Target, the bacterial large ribosomal subunit protein uL29: MKAKEIRDLTTAEIEQKIKSLKEELFNLRFQLATGQLENTARIRQVRKDIARMKTIIRERELAANK

Starting binder, a nanobody (VHH): QVQLVESGGGLVQPGGSLRLSCAASGFTGGFLFETWVRQAPGKGPEWIATIDLDGDTYYADSTKGRFTISRDNAKNTLYLQMTSLKPEDTALYYCAREGEGSTRGLGWDYRGPGTQVTVSS

Predicted starting complex, target first:
């Protein structure tokens, strides 16, 4: 998900997406650890998406708490 | 030295409820994640739920809405409240902990021996 698409979402929507992505990430990492996962590319993409979303939320928090 | 011990398993009828406990002892540091995992006979292990150090909770789709993970920090004890139990929930349930210094991030550095849950009429 690209940064400009994330910026069109409310903070509440971004938080919901982060939660869903973290649930996916826990399941994928568990599958990897137990030999049930063949392709790790999704793990990397999910981590990138979470990092971008957290950065945007932090920027909004700092702007609001002035 | 470090130990995780599960309890609260047993035989329950479909539609029933159980609360599993996981008592942690001997740990000198905090945790990043604590996790419930189950393994049914003849199947691979399945991730169920995780709670992080901030208290945020994460659930697998298979049990979301029926199972609740929680923690009592004062007792260093992890819980799994299970409701609306089904025969397919029959499994060995065990807890696992990911320590603060871990680089693997799998919720799997330490685990207990498990407690058996059997759902049958």
């Amino acid at each position: 998900m690209k940064a400009k698409e994330i910026r069109d979402l409310t903070t509440a929507e971004i938080e919901q997406k982060i939660k869903s992505l973290k649930e996916e990430l826990f399941n994928l990492r568990f599958q990897l650890a137990t030999g049930q996962l063949e392709n790790t590319a999704r793990i990397r993409q999910v981590r990138k998406d979470i990092a971008r979303m957290k950065t945007i939320i932090r920027e909004r928090e700092l702007a609001a708490n002035k | 030295q470090v130990q995780l011990v599960e309890s609260g398993g047993g035989l329950v009828q479909p539609g029933g409820s159980l609360r599993l406990s996981c008592a942690a002892s001997g740990f000198t540091g905090g945790f990043l994640f604590e996790t419930w995992v189950r393994q049914a006979p003849g199947k691979g292990p399945e991730w169920i739920a995780t709670i992080d150090l901030d208290g945020d909770t994460y659930y697998a789709d298979s049990t979301k809405g029926r199972f609740t993970i929680s923690r009592d920090n004062a007792k260093n004890t992890l819980y799994l409240q299970m409701t609306s139990l089904k025969p397919e929930d029959t499994a060995l349930y065990y807890c696992a902990r990911e320590g603060e210094g871990s680089t693997r991030g799998l919720g799997w550095d330490y685990r207990g021996p498990g407690t058996q849950v059997t759902v049958s009429s």

The site is a mostly helical stretch of the target from Lys19 to Gln36. Phe26 and Phe30 form its aromatic middle, beside Asn27 and Arg29. Lys19, Lys22 and Glu23 make one end charged, while Ala33, Thr34 and the loop residue Gln36 lie at the other.

In the starting complex, the binder's CDR2 covers the charged end and joins CDR1 against target Phe26. Framework residues gather around target Phe30, and CDR3 meets target Arg29 and Phe30. Numbering is sequential along each chain and follows no antibody scheme. All structures and binding outcomes here are computed predictions, not measurements.

## Round 1: L106Y/W108F

The CDR3 pair L106Y/W108F scores about level with the starting design, which remains the running best. Binder Leu106 rests against target Arg29, whereas Tyr106 lies against Ala33, and the backbone hydrogen bond from binder Gly105 to Arg29 disappears. Binder Phe108 keeps the tryptophan's contact with target Phe30 and adds Ala33 and Thr34. The gains at this end of the helix may offset the losses at Arg29.

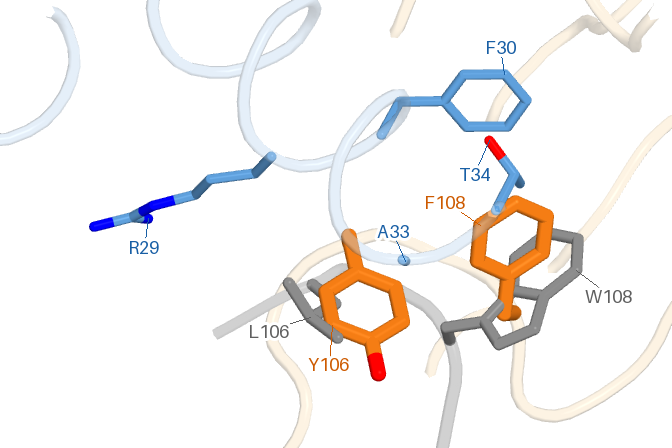
L106Y/W108F beside target Arg29, Phe30, Ala33 and Thr34, with old side chains in gray, new ones in orange and target residues in blue. Throughout, dashed lines are the polar contacts of just the one model drawn; a bond that most other predictions lack is treated as absent in the text.

## Round 2: G105Q/L106F

With G105Q/L106F in CDR3, predicted affinity rises, and the variant becomes the running best. Binder Gln105 gives up the glycine's backbone hydrogen bond to target Arg29 and only grazes Arg29 and Ala33. Binder Phe106 keeps the leucine's contact with Arg29 and also reaches target Phe26 and Phe30. A ring joining the target's aromatic pair is a plausible source of the gain, although the two substitutions are not tested separately.

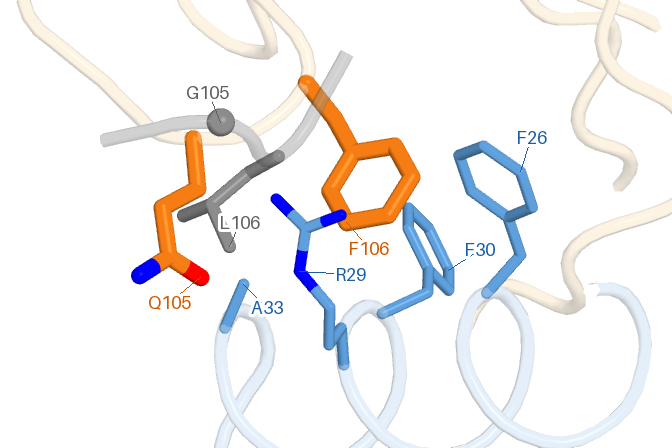
G105Q/L106F near target Phe26, Arg29, Phe30 and Ala33, with the old binder superimposed on the new pose.

## Round 3: T57E/F106E

T57E/F106E, spanning CDR2 and CDR3, scores far below the running best and is dropped. Beforehand, the backbone of binder Thr57 hydrogen-bonds to target Lys19, and binder Phe106 sits against target Phe26, Arg29 and Phe30. The variant cannot be placed reliably, so its contacts are unknown. Glutamate might seem a good partner for Lys19 or Arg29, but at position 106 it probably puts a charge against aromatic surface, where shedding water is costly. Either substitution could contribute.

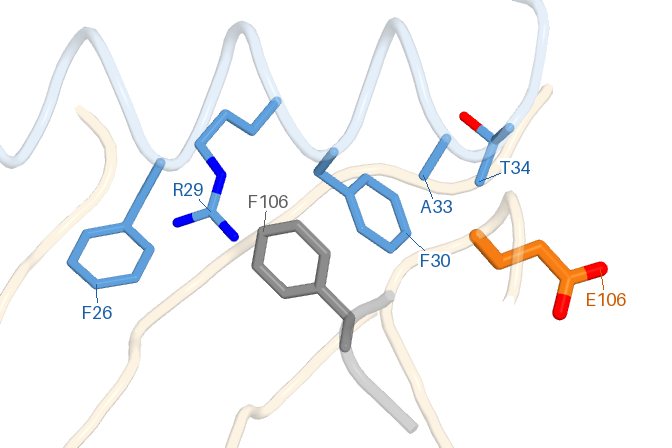
F106E overlaid on the earlier design's pose, with target Phe26, Arg29, Phe30, Ala33 and Thr34.

## Round 4: F33L

The CDR1 substitution F33L outperforms the running best in silico and is carried forward. Binder residue 33 lies against target Phe26 both before and after, so the contacts alone do not explain the gain. Leucine is smaller and still hydrophobic, and it may fit more easily beside a target ring already surrounded by binder Trp47, Thr50, Tyr58 and Phe106.

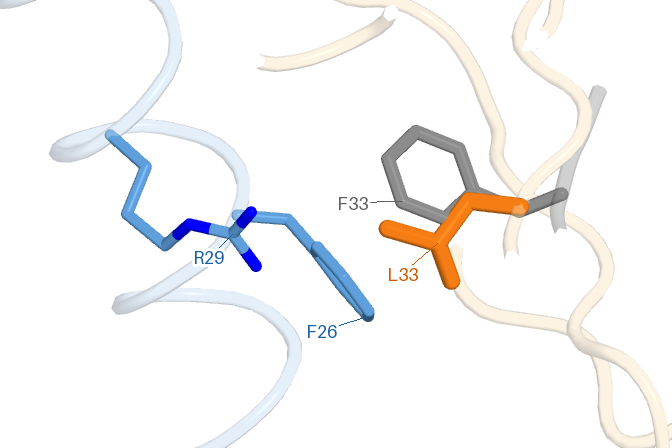
F33L beside target Phe26 and Arg29.

## Round 5: L33Y/F106Y

L33Y/F106Y puts tyrosines in CDR1 and CDR3, and the modelled interface deteriorates sharply. Neither is kept. Binder Tyr33 still meets target Phe26, but Tyr106 leaves target Phe26, Arg29 and Phe30 for Ala33, the same partner it has in round 1. This suggests that the added hydroxyl is poorly accommodated where phenylalanine sits. The return of a large ring at position 33 may add to the loss.

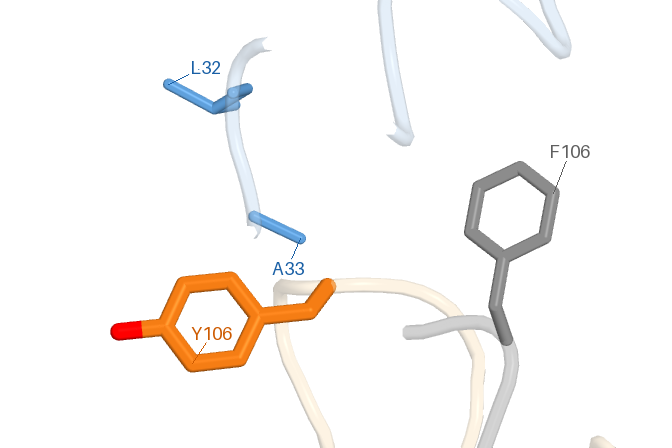
F106Y near target Leu32 and Ala33, with the old binder superimposed on the new pose.

## Round 6: F106W

F106W in CDR3 ranks lower than the running best, so Phe106 stays. The tryptophan touches the same target residues, Phe26, Arg29 and Phe30, and no lost partner accounts for the result. The larger indole may simply match this surface less closely than a phenyl ring does.

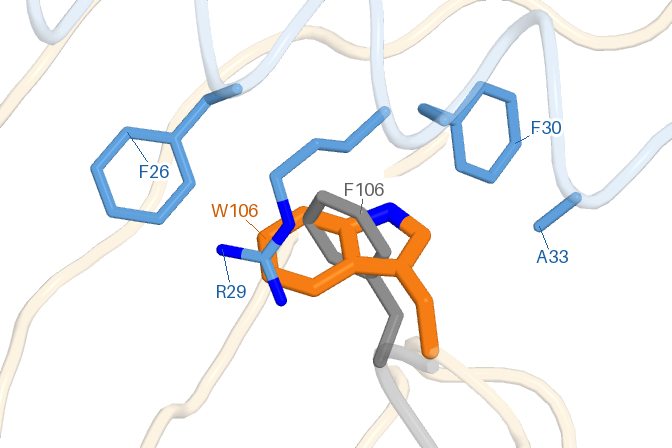
F106W with target Phe26, Arg29, Phe30 and Ala33.

## Round 7: Q105V/W108Y

With the CDR3 pair Q105V/W108Y, predicted affinity falls and the running best is unchanged. Binder Val105, like the glutamine, only brushes target Arg29 and Ala33. Binder Tyr108 retains target Phe30 and adds Thr34, so reaching another residue does not guarantee a better result. Tyrosine may cover Phe30 less well than tryptophan, or the branched valine may constrain the loop unfavorably.

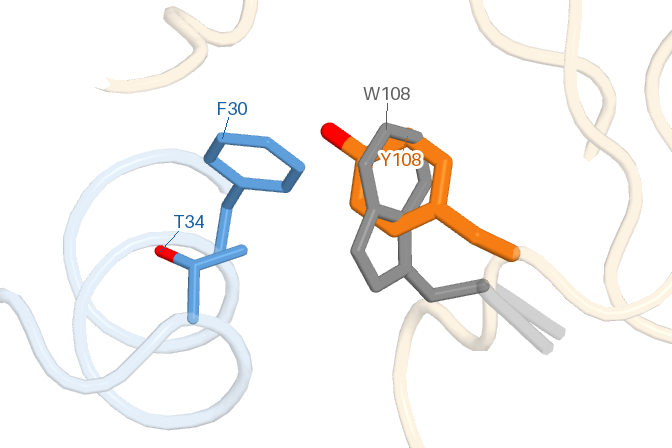
W108Y beside target Phe30 and Thr34.

## Round 8: Y58D/W108G

Y58D/W108G, in CDR2 and CDR3, underperforms the running best by a wide margin in silico and is discarded. Binder Tyr58 had stretched along target Lys19, Lys22, Glu23 and Phe26, while binder Trp108 leaned on target Phe30. No dependable pose emerges for the variant. Removing both rings probably strips away much of the packing surface, which a short aspartate and a glycine cannot replace. Their shares of the loss are unresolved.

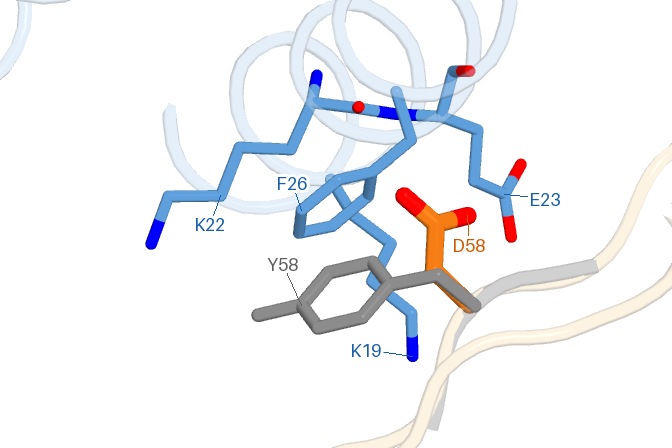
Y58D overlaid on the earlier design's pose, with target Lys19, Lys22, Glu23 and Phe26.

## Round 9: R104V/W108F

R104V/W108F in CDR3 scores below the running best and is not retained. Binder residue 104 has no persistent target contact as either arginine or valine, and Phe108 meets target Phe30 just as Trp108 does. The smaller ring may bury less surface, but this pair cannot exclude an indirect effect of Val104 on the loop.

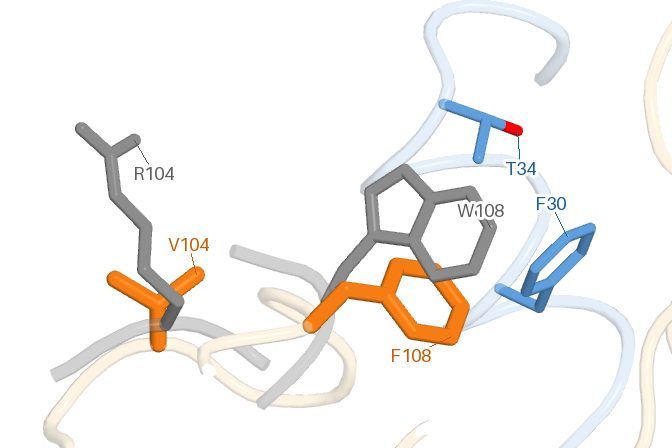
R104V/W108F with target Phe30 and Thr34.

## Round 10: E98D/Q105W

Another CDR3 pair, E98D/Q105W, ranks lower and leaves the running best in place. Neither glutamate nor aspartate at binder position 98 holds a contact with the target. Binder Trp105 replaces the glutamine's glancing contacts at target Arg29 and Ala33 with packing against Phe26 and Arg29. Its bulk may disturb the binder side chains already around Phe26, or the shorter Asp98 may support the loop less well.

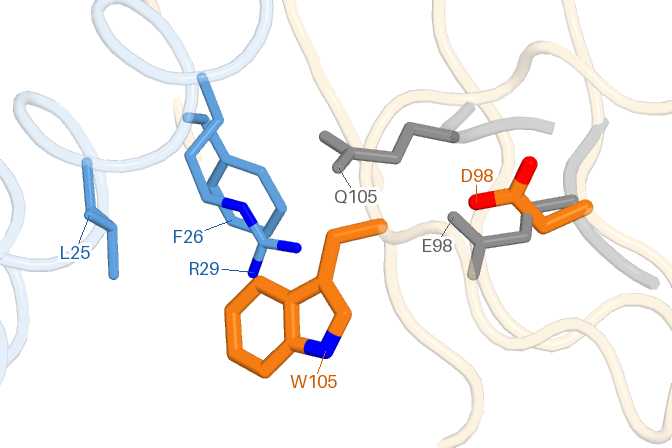
E98D/Q105W with target Leu25, Phe26 and Arg29, the old binder superimposed on the new pose.

## Round 11: W108F

W108F alone underperforms the running best in silico, and Trp108 is retained. Both rings contact target Phe30, so the difference plausibly lies in the broader surface of the indole. This substitution is enough to cause a loss without the R104V that accompanies it in round 9. The level result in round 1 arises in a different setting, with Tyr106 nearby and Phe108 also reaching target Ala33 and Thr34.

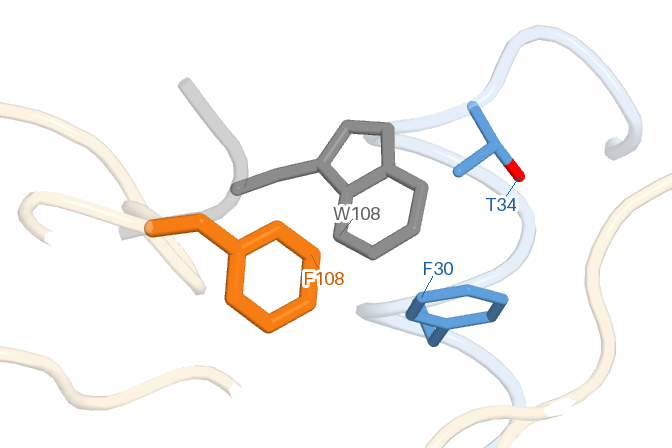
W108F beside target Phe30 and Thr34.

## Round 12: Y58H/Y59L

With Y58H/Y59L in CDR2, predicted affinity falls steeply, and both tyrosines stay. In the running best, binder Tyr58 spans target Lys19, Lys22, Glu23 and Phe26, and the backbone of binder Tyr59 hydrogen-bonds to Glu23. The variant's placement is too uncertain to read new contacts. Leucine could in principle keep a backbone bond, which casts suspicion on the smaller, more polar His58, but neither substitution is isolated.

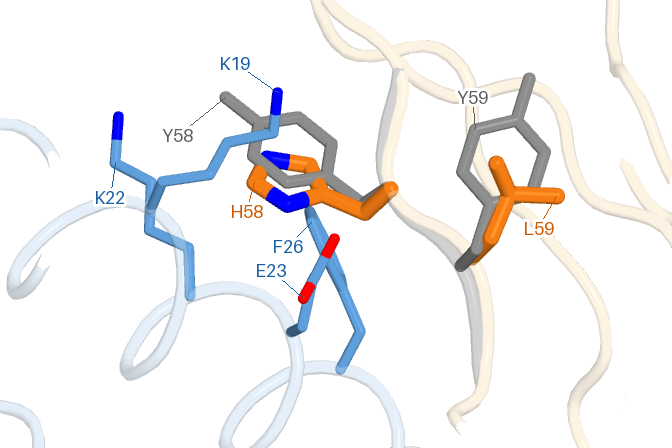
Y58H/Y59L overlaid on the earlier design's pose, with target Lys19, Lys22, Glu23 and Phe26.

## Round 13: L33I/Q105P

L33I/Q105P changes CDR1 and CDR3, and the modelled interface improves, making this the running best. Binder Ile33 only skims target Phe26, where leucine made fuller contact. Binder Pro105 settles against target Ala33, replacing the glutamine's faint contacts with Arg29 and Ala33. Proline's compact nonpolar ring suits an alanine methyl group, and its restricted backbone may steady the neighboring Phe106. The gain belongs to the pair, since neither is tried alone.

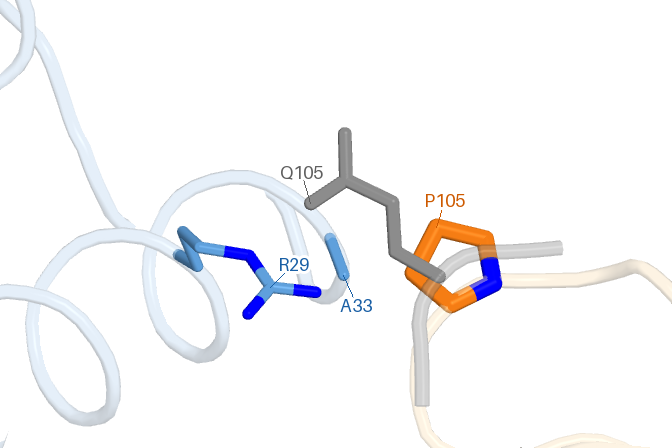
Q105P beside target Arg29 and Ala33.

## Round 14: F106M

F106M in CDR3 scores below the new running best and is set aside. Binder Met106 preserves the contacts with target Phe26 and Phe30 but loses Arg29. Hydrophobic character alone appears insufficient here, as a flexible chain probably cannot cover the arginine and both rings the way a flat phenyl group does.

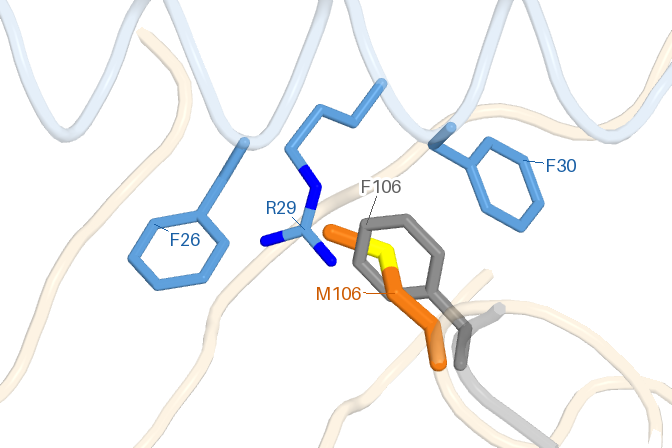
F106M with target Phe26, Arg29 and Phe30.

## Round 15: Y59R/W108Y

Y59R/W108Y, in CDR2 and CDR3, ranks far lower than the running best and is not carried forward. Binder Arg59 keeps the backbone hydrogen bond to target Glu23 but gains no salt bridge with it. Binder Trp108 now contacts target Thr34 as well as Phe30, whereas Tyr108 holds only Phe30. Binder Pro105 also loses target Ala33. CDR3 seems to loosen from this end of the helix, though removing the Tyr59 ring may also matter.

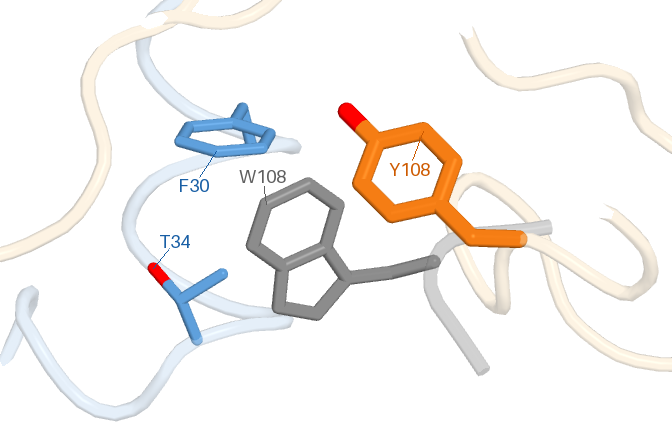
W108Y with target Phe30 and Thr34.

## Round 16: G29E

G29E in CDR1 underperforms in silico, so the running best keeps its glycine. Binder residue 29 makes no lasting target contact in either form, and the contacts offer no explanation. Glycine may allow a loop conformation that is less accessible to glutamate.

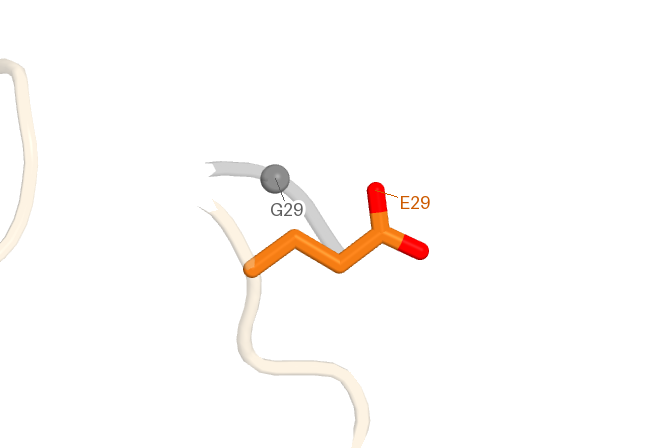
G29E, with no target residue near enough to be drawn.

## Round 17: E98R

With E98R in CDR3, the modelled interface deteriorates and the running best stands. Binder Glu98 lightly touches target Arg29 in this background, while Arg98 has no stable target contact. Binder Pro105 also comes away from target Ala33. Reversing the charge near Arg29 may introduce repulsion and shift the loop.

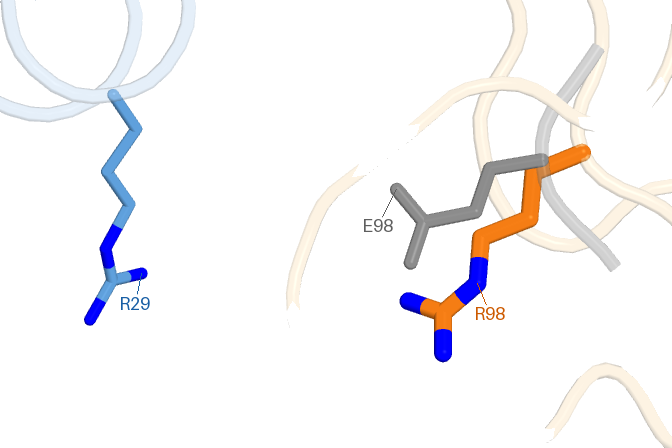
E98R with target Arg29.

## Final design

The highest-ranked variant is the one from round 13: QVQLVESGGGLVQPGGSLRLSCAASGFTGGFLIETWVRQAPGKGPEWIATIDLDGDTYYADSTKGRFTISRDNAKNTLYLQMTSLKPEDTALYYCAREGEGSTRPFGWDYRGPGTQVTVSS

It carries F33I/G105P/L106F relative to the starting design and scores far above it. Its interface is predicted with moderate confidence.

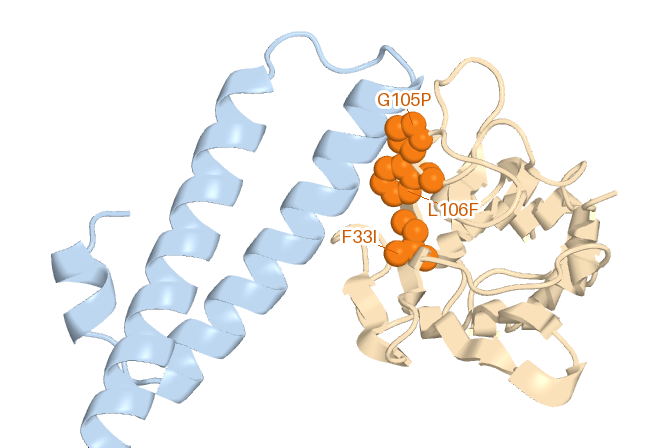
The whole final complex, with the target in pale blue, the binder in pale orange and the side chains that differ from the start as orange spheres.

## What this target wants from a binder

The predictions favor closely fitted hydrophobic packing around target Phe26 and Phe30. At binder position 106 they prefer phenylalanine, which reaches both rings and Arg29. Tryptophan and methionine each rank lower, and pairs that replace it with tyrosine or glutamate rank far lower. Alongside Phe106, position 108 does best as tryptophan, against target Phe30 and Thr34. Position 33 favors an aliphatic side chain, and the best combination pairs Ile33 with Pro105, the latter resting on target Ala33.

At the charged end, the predictions favor keeping binder Tyr58 and Tyr59, with backbone hydrogen bonds from binder Thr57 to target Lys19 and from Tyr59 to target Glu23. Binder Val37, Pro45, Trp47 and Thr50 complete the packing around the aromatic pair. The Pro45 backbone also bonds to target Gln36, and binder Lys64 forms a salt bridge with target Glu23. Thr50 and these framework positions are never varied, so their preferences are untested.

The modelled results argue against adding charge or a hydroxyl at binder position 106, shrinking the rings at 58 and 108, and adding bulk merely to gain contacts. They also favor leaving binder Gly29 and Glu98 in place, even though these have little or no contact with the target.